The target is an HdeA/HdeB family protein from Bradyrhizobium.

Target sequence: MIKRALIAALVFVAPACRVSAQDAKVSVDMIGIGRMSCAHWQSTQAHRLEGTIWIYGFWTGLNYVAAASDQTQAKIDVAAIAAQVEKTCAQQTSQPLASAVWTTYLESKR

Starting design, an 83-residue minibinder: SEAELRRLQAQARNKRRRIRSTQEAIDKAKDALAKLAANNDMDPDEKRRKRNTLEIWLFLLRAHRSNLQDMLADVEARIAALQ

Here is the predicted structure of the unmutated complex.
Amino acid sequence: MIKRALIAALVFVAPACRVSAQDAKVSVDMIGIGRMSCAHWQSTQAHRLEGTIWIYGFWTGLNYVAAASDQTQAKIDVAAIAAQVEKTCAQQTSQPLASAVWTTYLESKR
Amino acid sequence: SEAELRRLQAQARNKRRRIRSTQEAIDKAKDALAKLAANNDMDPDEKRRKRNTLEIWLFLLRAHRSNLQDMLADVEARIAALQ
């Protein structure tokens, strides 16, 4: 039995609650080249093409969920998306491509 | 080396900034959920659909924050190994 807030209660500073348990760690299985590194994306022309297509798909998915949730969508020229993701990747080429895309997406919001 | 340490410290500062930015988006989504819950004038089916998509948005943001936190922990471990 997982005891997020209940286990925290044994710590005696169980945050009132429970709000801390709502911030529990979450992971998502990323599908496709987005789970690979930025370095992998840049490693060959074929990987650059595949990864660029993946970026647009993931970006569109983020826009879809943001729009359906009445949340701010990224405001960036479509032609600039790949270049901005490359800039994010250059800061740490070992990071997952999906993480670089998400980071760029959030930094592209107002 | 000193150059590597400086590079890793810059990466750590960058990750901390990005975690804060992601947390701000999380907080905004949580505020939107609270406002939605308080709206008693909305069609119940529409309210349910909006709640569900907003919870998906929040789930994705938390997953991104978790990834950034893992990356920060790795950078901090590499810094500790050089000191």

The site on the target includes a largely nonpolar helical surface formed by Val65, Ala66, Trp102 and Leu106. Around it lie polar residues such as Ser69, Gln91, Ser99 and Thr103, the charged Glu107 and Lys109, and a loop carrying Val26 and Val28. The binder meets this surface with its first and second helices.

All structures and binding outcomes here are computed, and none comes from an experiment. Each mutant is made from and compared with the reference, the best design up to that point.

## Arg65 and Ser66

With leucine in place of Arg65 and glutamate in place of Ser66, the mutant is a poorer predicted binder than the start. In the reference, both second-helix residues hold the target loop: Arg65 forms a salt bridge with Asp23, and Ser66 hydrogen-bonds to the Val26 backbone. The mutant has no reliably modelled pose, and either swap could be responsible. Neither is kept.

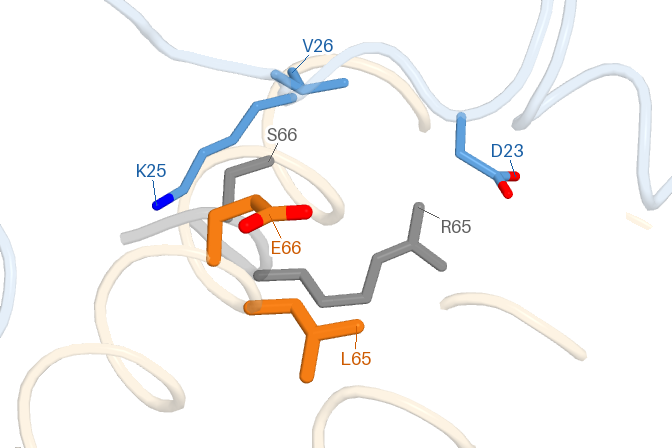
Leucine in place of Arg65 and glutamate in place of Ser66, with old side chains gray, new ones orange, and target Asp23, Lys25 and Val26 blue. Only one of the repeated predictions is pictured each time, with dashes for its possible hydrogen bonds; the discussion ignores those that don't recur across predictions.

## Ala25

Glutamate in place of Ala25, on the first helix, makes a better predicted binder. The alanine only grazes target Leu106, whereas the longer, negatively charged glutamate forms a salt bridge with target Lys109, a likely source of the gain. Binder Gln11 also picks up a hydrogen bond to the backbone of target Gln91. This mutant becomes the reference.

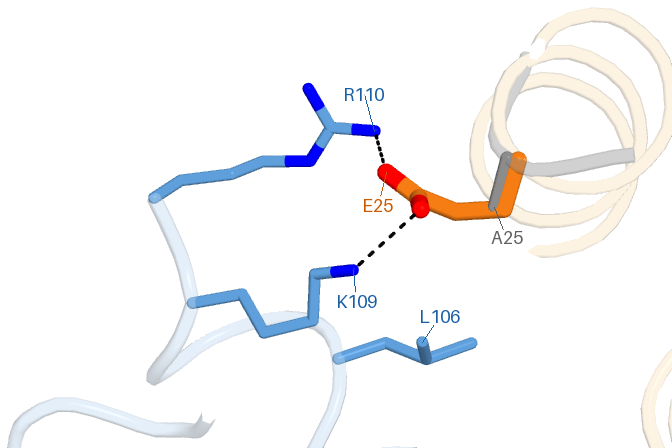
Glutamate in place of Ala25, with target Leu106, Lys109 and Arg110.

## Gln11 and His64

Serine in place of Gln11, together with threonine in place of His64, is predicted to be very damaging. In the reference, Gln11 bonds to target Gln91 from the first helix, while His64 on the second rests against target Ser99, Trp102 and Thr103. The shorter replacements may fail to reach these partners, but the mutant's placement is uncertain and the two effects cannot be separated.

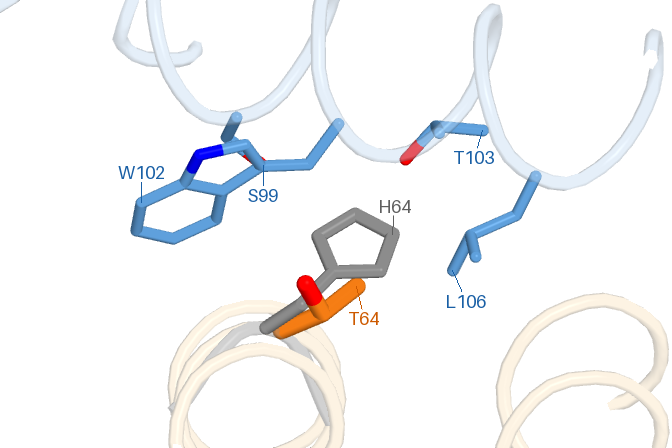
Threonine in place of His64, with target Ser99, Trp102, Thr103 and Leu106.

## Glu24 and Trp57

A far poorer predicted binder results from arginine in place of Glu24 and leucine in place of Trp57. Glu24, on the first helix, has no consistent partner, while Trp57, on the second, lies against target Val65, Ala66, Gln71 and Trp102. Losing the large ring is the likelier cause, though this paired mutant, which has no dependable pose, cannot establish that.

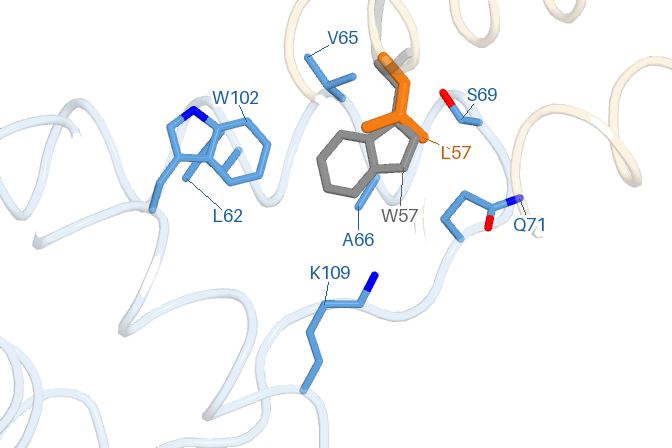
Leucine in place of Trp57, with target residues including Val65, Ala66, Gln71 and Trp102.

## Trp57

On its own, histidine in place of Trp57 is predicted to be severely damaging. The mutant cannot be placed on the target with confidence. Histidine is aromatic but smaller and more polar than tryptophan, so it probably covers the nonpolar patch around target Val65 and Trp102 poorly.

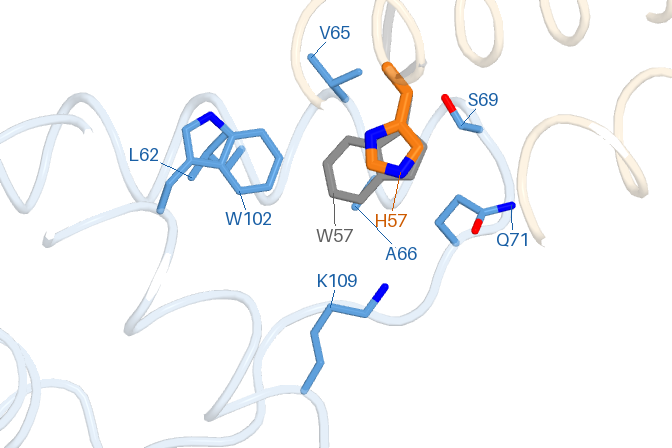
Histidine in place of Trp57, laid onto the reference pose, with target residues including Val65, Ala66 and Trp102.

## Thr22

Valine in place of Thr22, on the first helix, is predicted to be tolerated. Threonine sits against target Leu106, which the similarly shaped valine only brushes. Elsewhere, binder Leu60 gains contact with target Val65, while binder Ala63 and His64 lose contact with target Val28 and Thr103, respectively. With no net benefit, the reference keeps threonine.

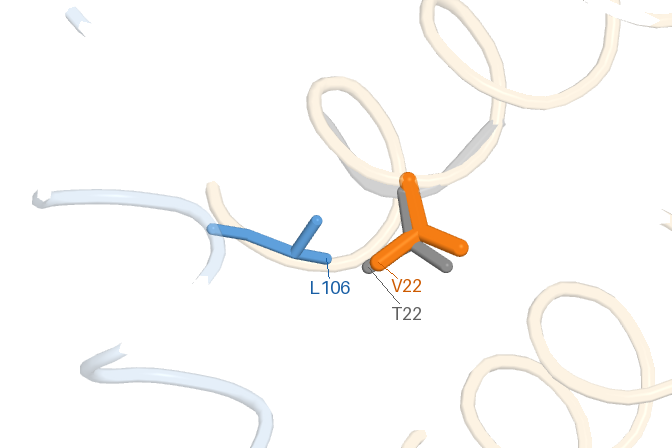
Valine in place of Thr22, beside target Leu106.

## Glu24

Predicted binding is essentially unchanged with glutamine in place of Glu24. The glutamate has no lasting target contact and the glutamine scarcely reaches target Arg110, so this negative charge appears dispensable. The swap is not carried forward.

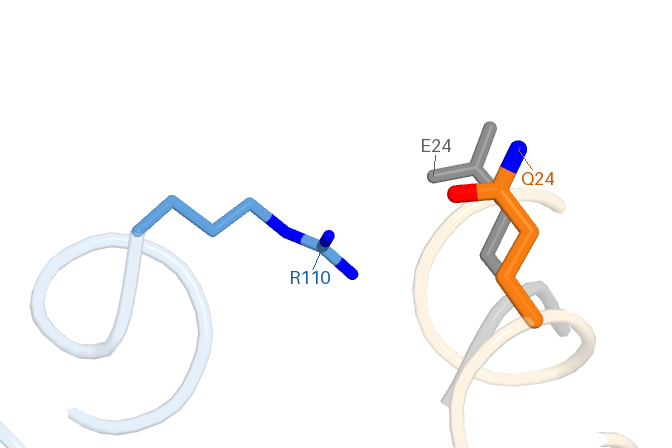
Glutamine in place of Glu24, beside target Arg110.

## Arg18

Tyrosine in place of Arg18, on the first helix, gives a far better predicted binder. Arginine hydrogen-bonds to target Gln91, touches Thr103 and forms a salt bridge with Glu107. Tyrosine gives up the bridge but keeps the hydrogen bond and lies against Gln91, Thr103 and Glu107, suggesting that a rigid ring with a polar tip fits here better than a flexible charged chain.

Elsewhere, binder Leu60 and Arg62 gain contact with target Val65 and Gln22, respectively, and binder Arg65 loses its bridge to target Asp23. The new reference carries Tyr18 and Glu25.

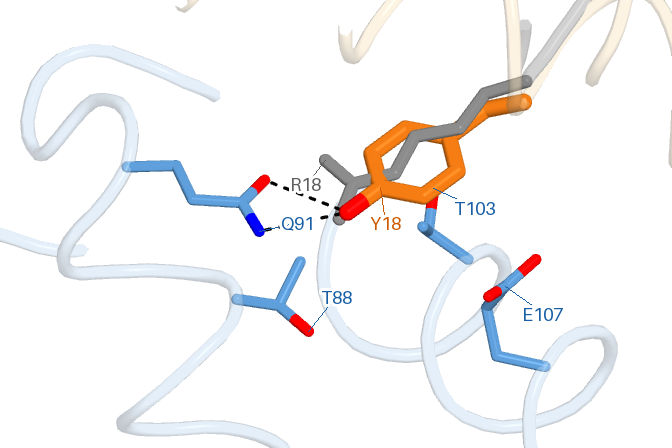
Tyrosine in place of Arg18, with target Thr88, Gln91, Thr103 and Glu107.

## Trp57, with Tyr18 present

As a single swap, leucine in place of Trp57 yields a much poorer predicted binder. Leucine still meets target Val65 and Gln71 but no longer reaches Ala66, Ser69 or Trp102. Binder Leu60 also leaves target Val65, although binder Glu25 gains contact with target Leu106. Taken with the histidine result, this suggests that the position needs tryptophan's breadth, beyond simply being nonpolar or aromatic.

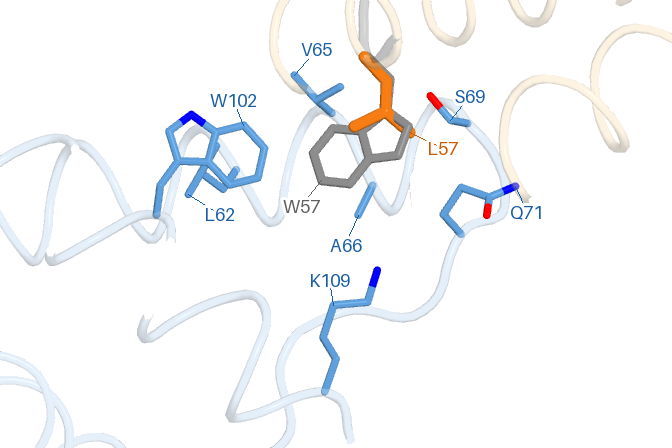
Leucine in place of Trp57, with target residues including Val65, Ala66, Ser69, Gln71 and Trp102.

## His64

Glutamine in place of His64 is predicted to be damaging. Histidine lies against target Ser99, Trp102 and Thr103 and hydrogen-bonds to Thr103. Glutamine keeps that bond and the Trp102 contact and adds hydrogen bonding to Ser99, while binder Asn67 loses its own bond to that serine. The ring's close fit may be worth more than the added polar contacts.

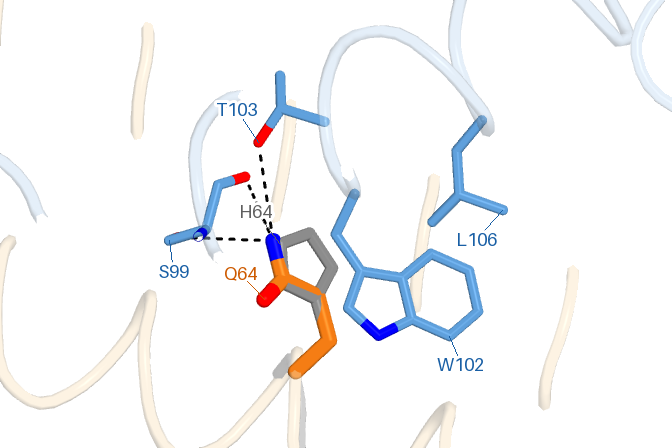
Glutamine in place of His64, with target Ser99, Trp102, Thr103 and Leu106.

## Asn14 and Thr53

The combination of arginine in place of Asn14 and alanine in place of Thr53 is predicted to be neutral. On the first helix, Asn14 hardly meets target Gln91, whereas arginine lies against it and bonds to its backbone. Binder Gln11 loses its bond there, so one donor may simply replace another. On the second helix, alanine preserves threonine's contacts with target Ala68 and Ser69, and binder Ile56 gains contact with target Val65. The reference stays as it is.

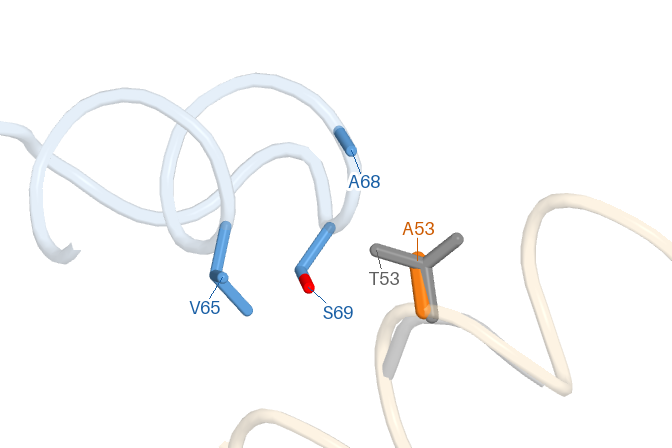
Alanine in place of Thr53, with target Val65, Ala68 and Ser69.

## Asp70

Asparagine in place of the binder's Asp70, on the second helix, leaves predicted binding about level. The neutral amide loses the salt bridge to target Lys25, and binder Arg62 slips away from target Gln22. That bridge seems to contribute little, perhaps because water competes for both charges. The reference retains aspartate.

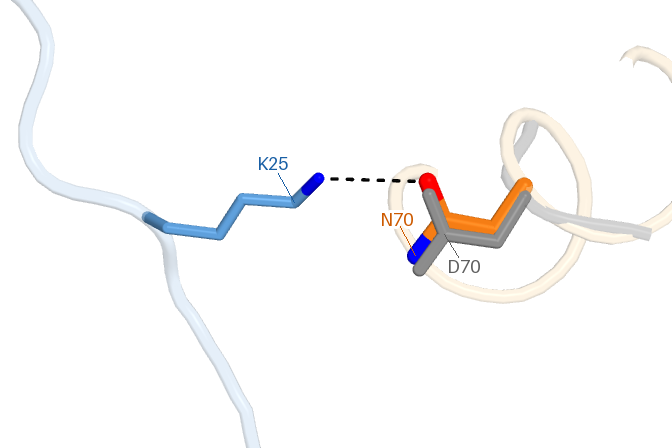
Asparagine in place of binder Asp70, beside target Lys25.

## Met71

With phenylalanine in place of Met71, on the second helix, the mutant is a poorer predicted binder. Methionine skims target Gln92, Gln95, Pro96 and Ser99. The ring sits more firmly against Gln95 and Pro96, and binder Lys15 gains a hydrogen bond to target Gln95. These contacts do not explain the decline.

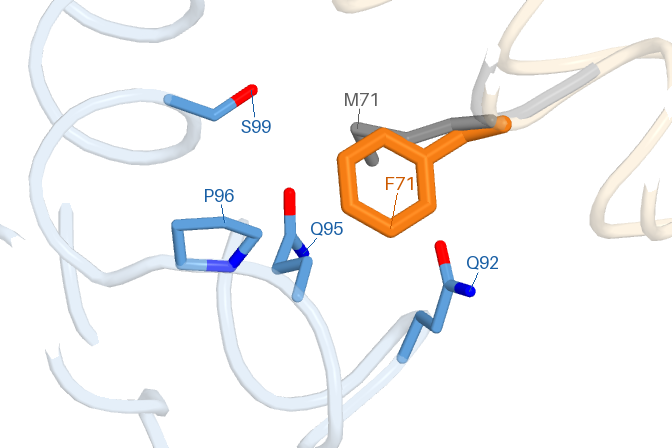
Phenylalanine in place of Met71, with target Gln92, Gln95, Pro96 and Ser99.

## Glu25

Putting lysine in place of Glu25 is predicted to be damaging. The salt bridge to target Lys109 disappears, leaving a glancing contact with Leu106. Binder Lys28 gains a hydrogen bond to target Thr72, and binder Arg62 loses contact with target Gln22. Since both alanine and lysine fare worse than glutamate, a negative charge facing target Lys109 probably matters.

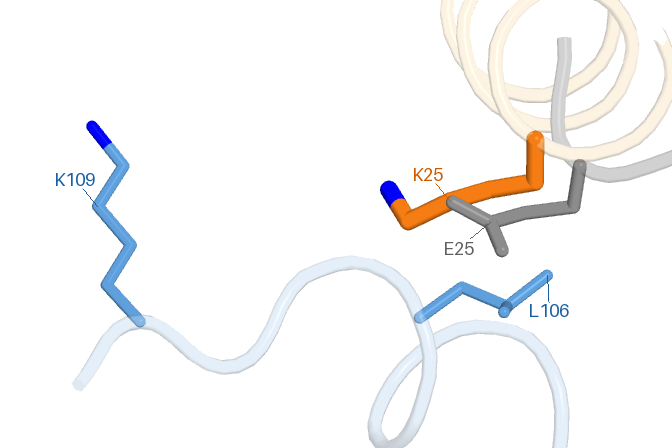
Lysine in place of Glu25, with target Leu106 and Lys109.

## Thr53 and Asn67

Alanine in place of Thr53 and threonine in place of Asn67, both on the second helix, are together predicted to be advantageous. Alanine again keeps contact with target Ala68 and Ser69, including a hydrogen bond from its own backbone that needs no side-chain hydroxyl. Asn67 hydrogen-bonds to target Ser99, which Thr67 only grazes. Binder Ile56 gains contact with target Val65, while binder Arg62 draws back from target Gln22.

Neither swap is tested alone, and the contacts offer no clear explanation for the gain. Both pass into the new reference.

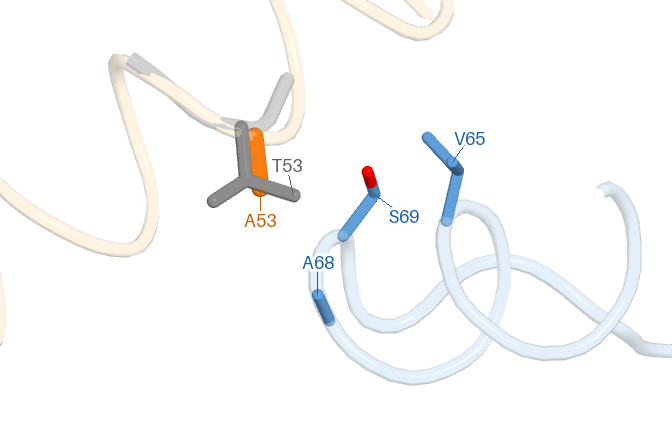
Alanine in place of Thr53, shown with target Val65, Ala68 and Ser69.

## Leu68

Histidine in place of Leu68, on the second helix, produces a far poorer predicted binder. Leucine lightly touches target Ser99 and Thr103. The new histidine hydrogen-bonds to Thr103 while binder His64 loses that bond, suggesting competition for the same partner. Binder Lys28 also comes close to target Lys109, where the like charges may repel.

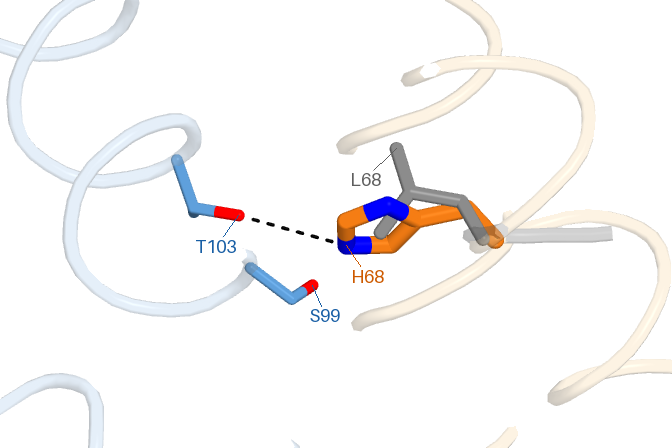
Histidine in place of Leu68, with target Ser99 and Thr103.

## Arg62

Threonine in place of Arg62, on the second helix, is predicted to be tolerated. Arginine makes only faint contact with target Gln22 and Val26, while the compact threonine settles against Val26. The long charged chain appears unnecessary, but the swap brings no clear gain and is not kept.

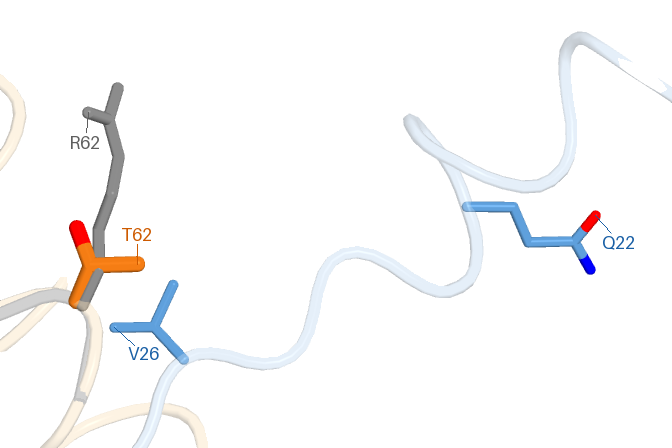
Threonine in place of Arg62, with target Gln22 and Val26.

## The resulting design

The best design of the series has tyrosine in place of Arg18, glutamate in place of Ala25, alanine in place of Thr53 and threonine in place of Asn67. It is a far better predicted binder than the start, with a confidently modelled interface.

Final sequence: SEAELRRLQAQARNKRRYIRSTQEEIDKAKDALAKLAANNDMDPDEKRRKRNALEIWLFLLRAHRSTLQDMLADVEARIAALQ

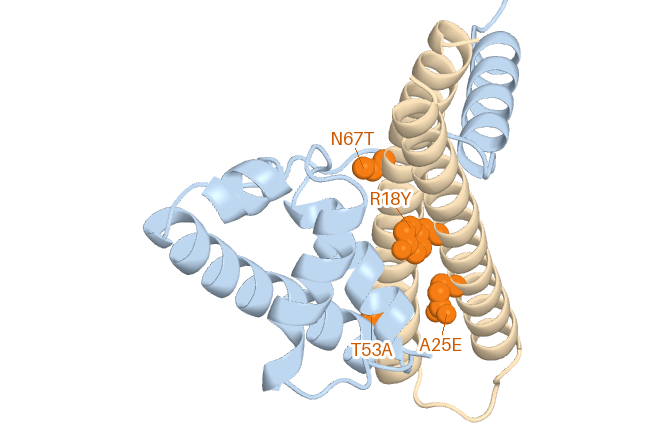
The whole final complex, with the target pale blue, the binder pale orange and side chains that differ from the start as orange spheres.

Against this target, the predictions favor a second helix anchored by rings: a broad tryptophan at binder position 57 over target Val65, Ala66 and Trp102, and histidine at 64 against target Ser99, Trp102 and Thr103. On the first helix, they favor tyrosine at 18, lying along target Gln91, Thr103 and Glu107, and an acidic side chain at 25 facing target Lys109. Alanine at binder position 53 and threonine at 67 are favored as a pair, while positions 22, 24, 62 and 70 each accept the single swap tried.

The predictions argue against shrinking binder Trp57, replacing His64, reversing the charge at 25, or introducing histidine at 68, phenylalanine at 71, or leucine at 65 together with glutamate at 66. An added hydrogen bond or closer contact does not by itself improve predicted binding, particularly when it takes a partner from a neighboring residue.